# Shaping a nanobody against BglJ

The target is BglJ, a bacterial DNA-binding transcriptional activator. The sequence used here may represent a single domain of the protein.

Target sequence: MENRIAKGNVALIEKCVMSSIGMKSLFDAFPDCQYKLHIFPTQSAFQKAMLSTPFSVVIFSLSAMREDRRMGLAYLAELAVNFPRVRRLVIADDDAEARLIDSLSPSPLDGVLSKASSLAQFAGKALFIIEQ

The binder is a nanobody (VHH) of 121 residues, numbered sequentially along its chain and not by an antibody scheme.

Starting design: QVQLQESGGGVVGPGGSLRLACAFSGRIFNNFAIAWFRQTPGEERDFVAAIMLGMPITSYGDFVEGRFTITRDNAKNTVNLQMNFLKPEDTADYYCAAKDFRDYDSPYGYWGQGTQVTVSS

The site on BglJ comprises the helical residues Gln47, Lys48, Met50, Leu51, Ser52, Val81 and Asn82, together with the loop residues Pro54, Phe55, Phe83, Pro84 and Arg85. At the outset, the nanobody's CDR2 lies against target Leu51 and Phe83, CDR3 reaches from there to Arg85, and Asn31 of CDR1 hydrogen-bonds to the backbone of target Val81 and Asn82.

All structures and effects on binding described here come from computational prediction, with none measured at the bench. A script chooses the mutations, and each trial is built on and compared with the current lead, the best design up to that point.

## Trial 1: R102E and Y108D

With R102E and Y108D, both in CDR3, the design comes out behind in the prediction. In the starting design, binder Arg102 rests against target Pro84 and hydrogen-bonds through its backbone to Arg85, while binder Tyr108 bonds to the backbone of target Leu51. The variant cannot be placed reliably, so its contacts are unknown. Aspartate is probably too short to reach where the tyrosine does, but the two mutations cannot be judged separately. The starting design stays.

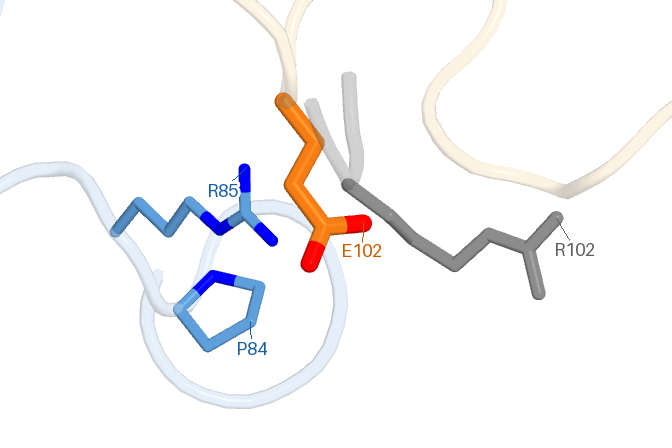
R102E near target Pro84 and Arg85, with the old side chain in gray, the new one in orange and target residues in blue. The close-ups each come from a single predicted structure, whose polar contacts are dashed; some don't hold up in repeat predictions, and the text doesn't count them.

## Trial 2: Y104E

Y104E, in CDR3, is predicted to boost binding. The tyrosine lies against target Arg85, and the glutamate keeps that contact while adding a salt bridge. Since this is the only mutation, the gain belongs to it, and the likely reason is the pairing of a carboxylate with the positively charged guanidinium group. This variant becomes the current lead.

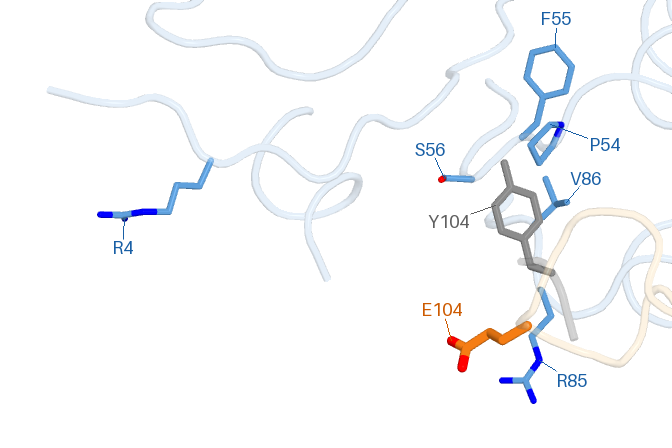
Y104E with target Arg85 and the surrounding Arg4, Pro54, Phe55, Ser56 and Val86.

## Trial 3: S59P and F101L

Combining S59P in CDR2 with F101L in CDR3 gives a far poorer predicted binder. In the current lead, binder Ser59 hydrogen-bonds to the backbone of target Lys48 and touches Lys48 and Leu51, while binder Phe101 sits against target Leu51 and Phe83. No dependable arrangement emerges for the variant. Proline removes the hydroxyl and constrains the backbone, and leucine gives up an aromatic face, so either could be responsible. Neither is kept.

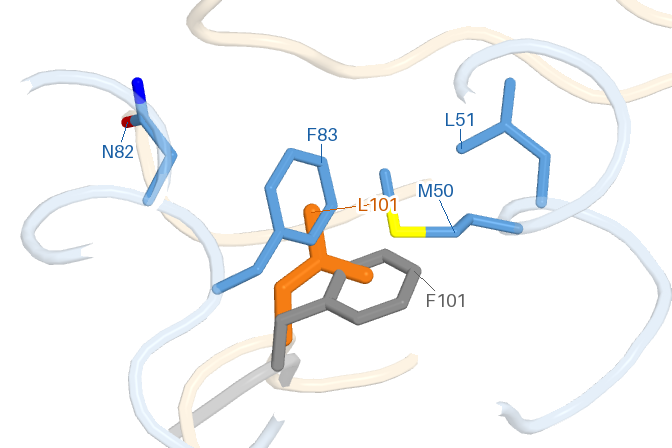
F101L, overlaid on the earlier design's pose, with target Met50, Leu51, Asn82 and Phe83.

## Trial 4: I57V

The CDR2 mutation I57V underperforms in silico. Binder Ile57 contacts target Gln47, Lys48 and Leu51, whereas the valine variant has no trustworthy placement. Valine is just one carbon smaller, which may leave it short of Leu51 and loosen the nonpolar packing in this background. The current lead retains isoleucine.

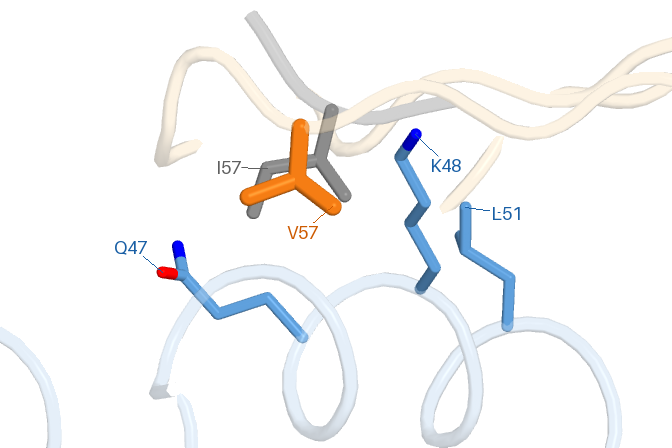
I57V beside target Gln47, Lys48 and Leu51.

## Trial 5: F29S, M55Q, I57V and S106L

Together, F29S, M55Q, I57V and S106L are predicted to bind better than the current lead. In CDR2, binder Met55 had lain against target Glu78, Asn82 and Phe83, and Gln55 instead uses its polar amide to hydrogen-bond to target Gln47. Val57 holds on to target Gln47 and Lys48 but does not reach Leu51. Binder positions 29, in CDR1, and 106, in CDR3, make no consistent contact before or after.

The neighbors adjust too. Binder Met52 gains target Gln47 and Met50, while Ser59 loses its hydrogen bond and Phe101 loses Leu51. This looks like a resettling of CDR2 on the helix, which might explain why a valine that is unfavorable alone can be accommodated here. No single mutation can be credited, and all four are carried forward.

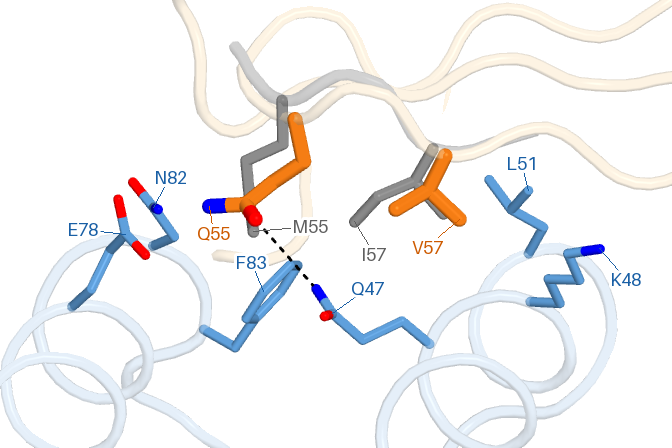
M55Q and I57V with target Gln47, Lys48, Leu51, Glu78, Asn82 and Phe83.

## Trial 6: A50G, M52L, D103E and E104H

A50G and M52L in CDR2, with D103E and E104H in CDR3, leave predicted binding about the same. Gly50 only grazes target Leu51, which alanine had contacted properly. Leu52 keeps target Leu51 and Phe83 but lacks methionine's reach to Gln47 and Met50. Binder position 103 just brushes target Arg85 with either acid, and His104 lies against Arg85 much as Glu104 does.

The current lead no longer shows the salt bridge at 104, which may be why the acid can be replaced. Elsewhere, binder Phe47 gains target Leu51 and Ser59 recovers its bond to Lys48, while binder Lys99 loses a bond to the backbone of target Met50. Gains and losses may cancel, and nothing is adopted.

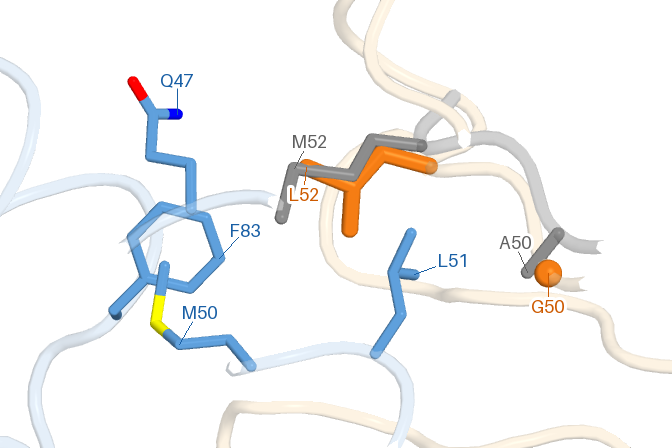
M52L and A50G with target Gln47, Met50, Leu51 and Phe83.

## Trial 7: V57E, S59W, D103E and Y108Q

The set V57E, S59W, D103E and Y108Q falls far behind in the prediction. In the current lead, binder Val57 and Ser59 fit against the target helix around Lys48, Asp103 skims target Arg85, and Tyr108 bonds to the Leu51 backbone. The variant's position is too uncertain to give contacts. Tryptophan could crowd the helix, glutamate puts charge at a packing position, and glutamine is shorter than tyrosine, though none of these effects is isolated. The set is discarded.

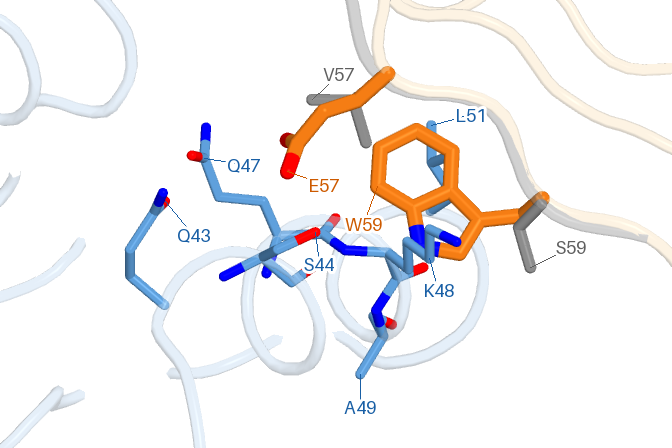
S59W and V57E, overlaid on the earlier design's pose, with target Gln43, Ser44, Gln47, Lys48, Ala49 and Leu51.

## Trial 8: Y108F

Y108F is predicted to diminish binding sharply. Binder Tyr108 hydrogen-bonds to the backbone of target Leu51, and with phenylalanine the nanobody finds no reliable placement. Because the mutation removes only the hydroxyl, the natural inference is that this group anchors CDR3, probably by donating to the Leu51 carbonyl. An aromatic ring alone does not appear to suffice, and tyrosine stays.

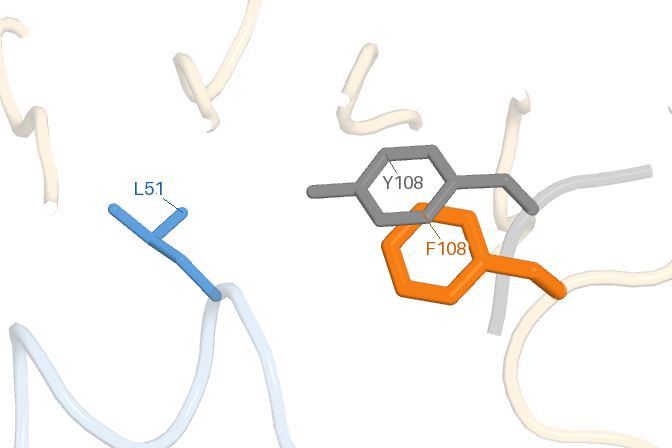
Y108F next to target Leu51.

## Trial 9: Q55H, S59M, K99R and R102S

A variant bearing Q55H, S59M, K99R and R102S underperforms by a wide margin in silico. All four original residues touch the target: Gln55 bonds to Gln47, Ser59 meets Lys48 and Leu51, Lys99 bonds to the Met50 backbone, and Arg102 rests against Pro84. The model cannot settle on a complex for the variant. Altered hydrogen-bond geometry at 55 and 99, extra bulk at 59 and lost packing at 102 are all plausible causes. The current lead stands.

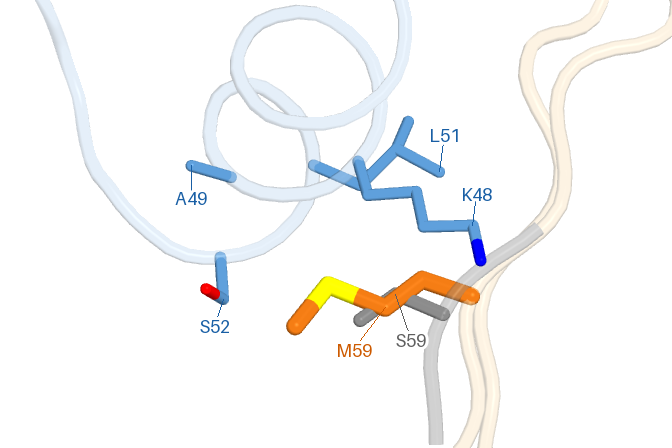
S59M with target Lys48, Ala49, Leu51 and Ser52.

## Trial 10: S59V, F101Y, E104R and Y108V

With S59V, F101Y, E104R and Y108V, the nanobody is predicted to bind much worse. Beforehand, binder Ser59 touches target Lys48 and Leu51, Phe101 touches Met50 and Phe83, Glu104 adjoins Arg85, and Tyr108 bonds to Leu51. Afterward there is no credible complex to inspect. Losing the Tyr108 hydroxyl could be enough to explain this, and an arginine facing target Arg85 may add repulsion. We learn little about the other two mutations, and none of the four is retained.

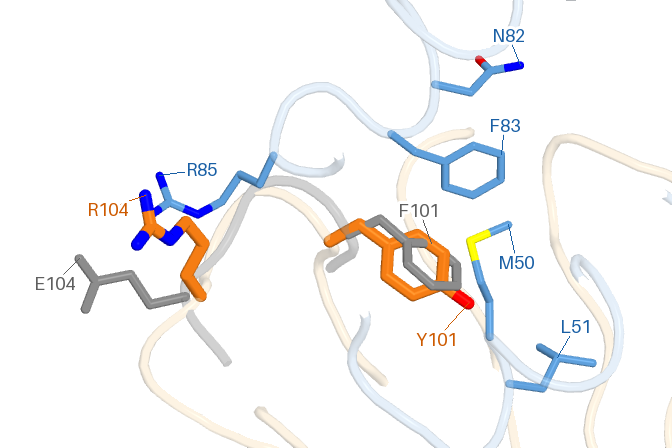
F101Y and E104R, overlaid on the earlier design's pose, with target Met50, Leu51, Asn82, Phe83 and Arg85.

## Trial 11: D105N and P107L

The CDR3 pair D105N and P107L outperforms the current lead in silico. Neither original residue has a lasting contact with the target, nor does Asn105, but Leu107 now lies against target Pro54. Binder Leu106, introduced in trial 5, also engages Pro54 and Arg85, and framework Phe47 meets target Leu51.

Replacing proline may free the loop to lay both leucines against the nonpolar ring of Pro54. Removing the charge at 105 could contribute as well, so the credit stays with the pair. Both mutations enter the current lead.

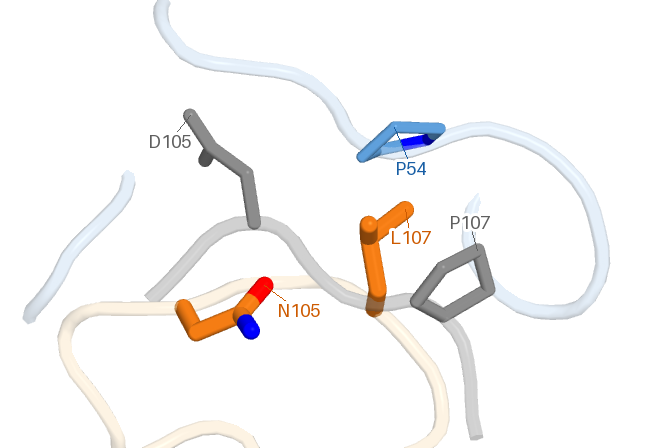
P107L and D105N near target Pro54.

## Trial 12: L106M and L107I

L106M with L107I comes out roughly level in the prediction. Binder Met106 keeps target Pro54 and Arg85 and extends to Val86, while Ile107, which branches closer to the backbone than leucine, loses its hold on Pro54. Binder Phe101 picks up target Met50, and Phe47 lets go of Leu51. This looks like an even trade of nonpolar contacts, and both leucines remain.

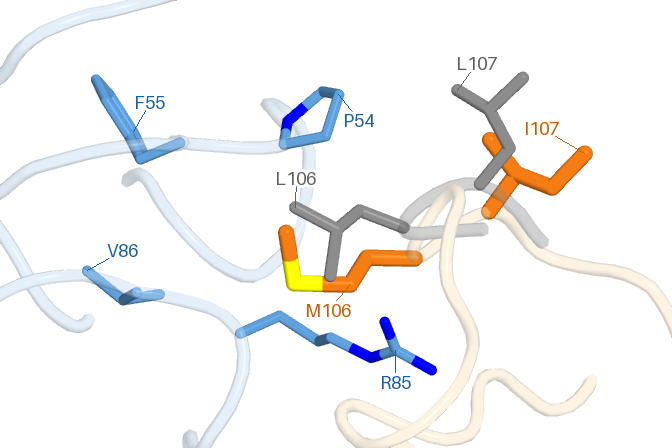
L106M and L107I with target Pro54, Phe55, Arg85 and Val86.

## Trial 13: G109K

G109K, in CDR3, makes no appreciable difference to predicted binding. Neither glycine nor lysine engages the target, so the added charge has no evident partner there. The adjacent Tyr108 gains some packing against target Leu51, and binder Asn31 loses its bond to the backbone of target Asn82. Glycine is kept.

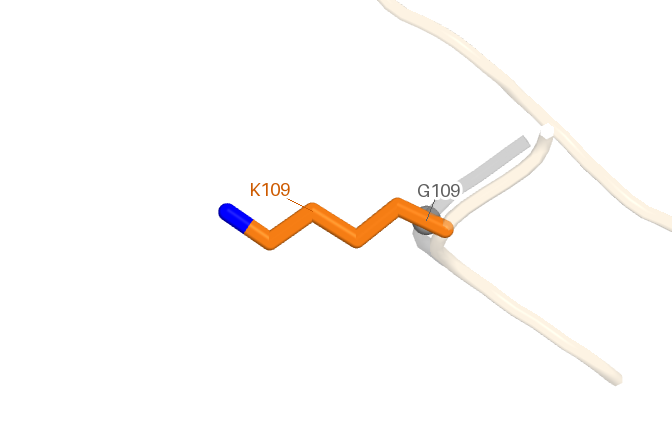
G109K, with no target residue close enough to be drawn.

## Trial 14: S59R, F101R, L107K and Y108L

Introducing S59R, F101R, L107K and Y108L yields a much poorer predicted binder. In the current lead, these positions meet target Lys48 and Leu51, Phe83, Pro54, and the Leu51 backbone, respectively. The variant cannot be positioned with any assurance. It brings positive charges to largely nonpolar contacts at a site already bordered by Lys48 and Arg85, which is probably unfavorable, but the missing Tyr108 hydroxyl could account for the result by itself. These mutations are dropped.

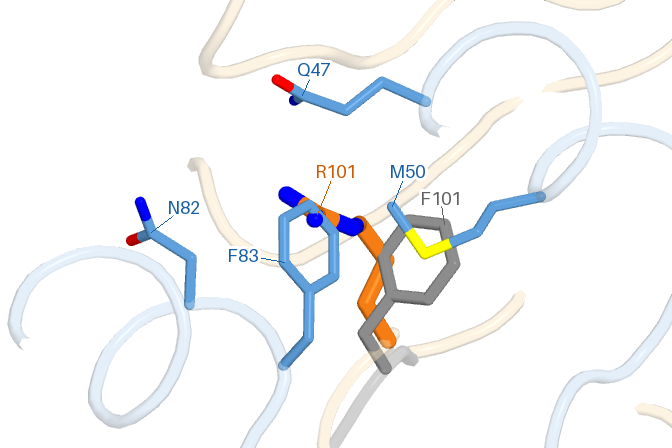
F101R, overlaid on the earlier design's pose, with target Gln47, Met50, Asn82 and Phe83.

## Trial 15: N30D

Predicted binding is essentially unchanged by N30D in CDR1. Binder position 30 stays clear of the target as either an amide or an acid. Its neighbor Asn31 again loses the bond to target Asn82, which suggests that this bond contributes little. The current lead keeps Asn30.

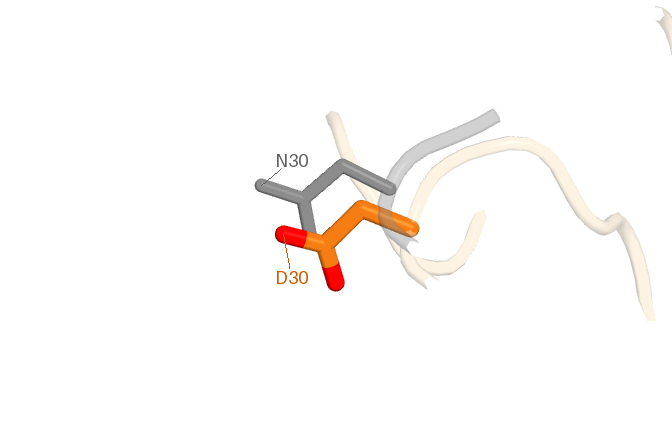
N30D, with no target residue near enough to be shown.

## Trial 16: D100N and G109K

D100N and G109K, both in CDR3, perform on a par with the current lead in silico. Neither position makes a persistent target contact, before or after. Binder Arg102 gains a hydrogen bond to the backbone of target Val81, while Asn31 loses its bond to Asn82. Charge at these two positions seems to matter little, and the pair is not adopted.

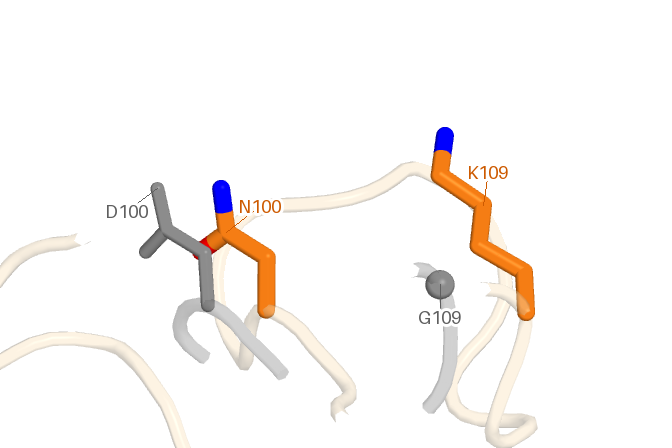
D100N and G109K, with no target residue within drawing range.

## What this target wants from a binder

The best design overall is the one from trial 11, carrying F29S, M55Q, I57V, Y104E, D105N, S106L and P107L. It is a far better predicted binder than the starting design, although its modelled interface is only moderately confident.

Final design: QVQLQESGGGVVGPGGSLRLACAFSGRISNNFAIAWFRQTPGEERDFVAAIMLGQPVTSYGDFVEGRFTITRDNAKNTVNLQMNFLKPEDTADYYCAAKDFRDENLLYGYWGQGTQVTVSS

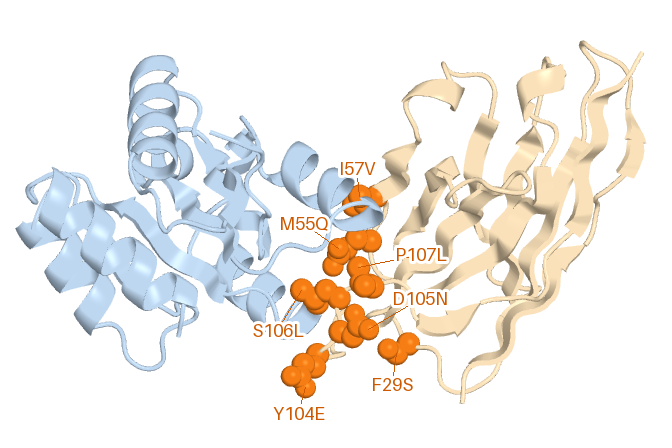
The whole final complex, with the target in pale blue, the binder in pale orange and side chains that differ from the start as orange spheres.

The predictions favor a mostly nonpolar surface around target Leu51 and Phe83, secured by hydrogen bonds to the target backbone. The clearest requirement is tyrosine at binder position 108, bonding to Leu51. Binder Lys99 and Arg102 add bonds to target Met50 and Arg85, whereas the Asn31 bond appears dispensable.

Binder Phe47, Ala50, Met52 and Phe101 supply the hydrophobic center, with Val57 and Ser59 against the helix at target Lys48. A small residue at 59 and phenylalanine at 101 look safest, although their replacements were only tried alongside other mutations. Position 57 suits a branched aliphatic residue, with valine favorable only as part of a larger set of changes.

At the edge, the predictions favor hydrophobic residues at 106 and 107, reaching toward target Pro54. Glutamate at 104 and glutamine at 55 both arrive with polar contacts, to target Arg85 and Gln47 respectively, but neither is a steady part of the final interface. Changing charge at the noncontacting positions 30, 100 and 109 brings no predicted benefit. Above all, the predictions argue against removing the Tyr108 hydroxyl and, more tentatively, against bulk at 59 or positive charge at the nonpolar contacts.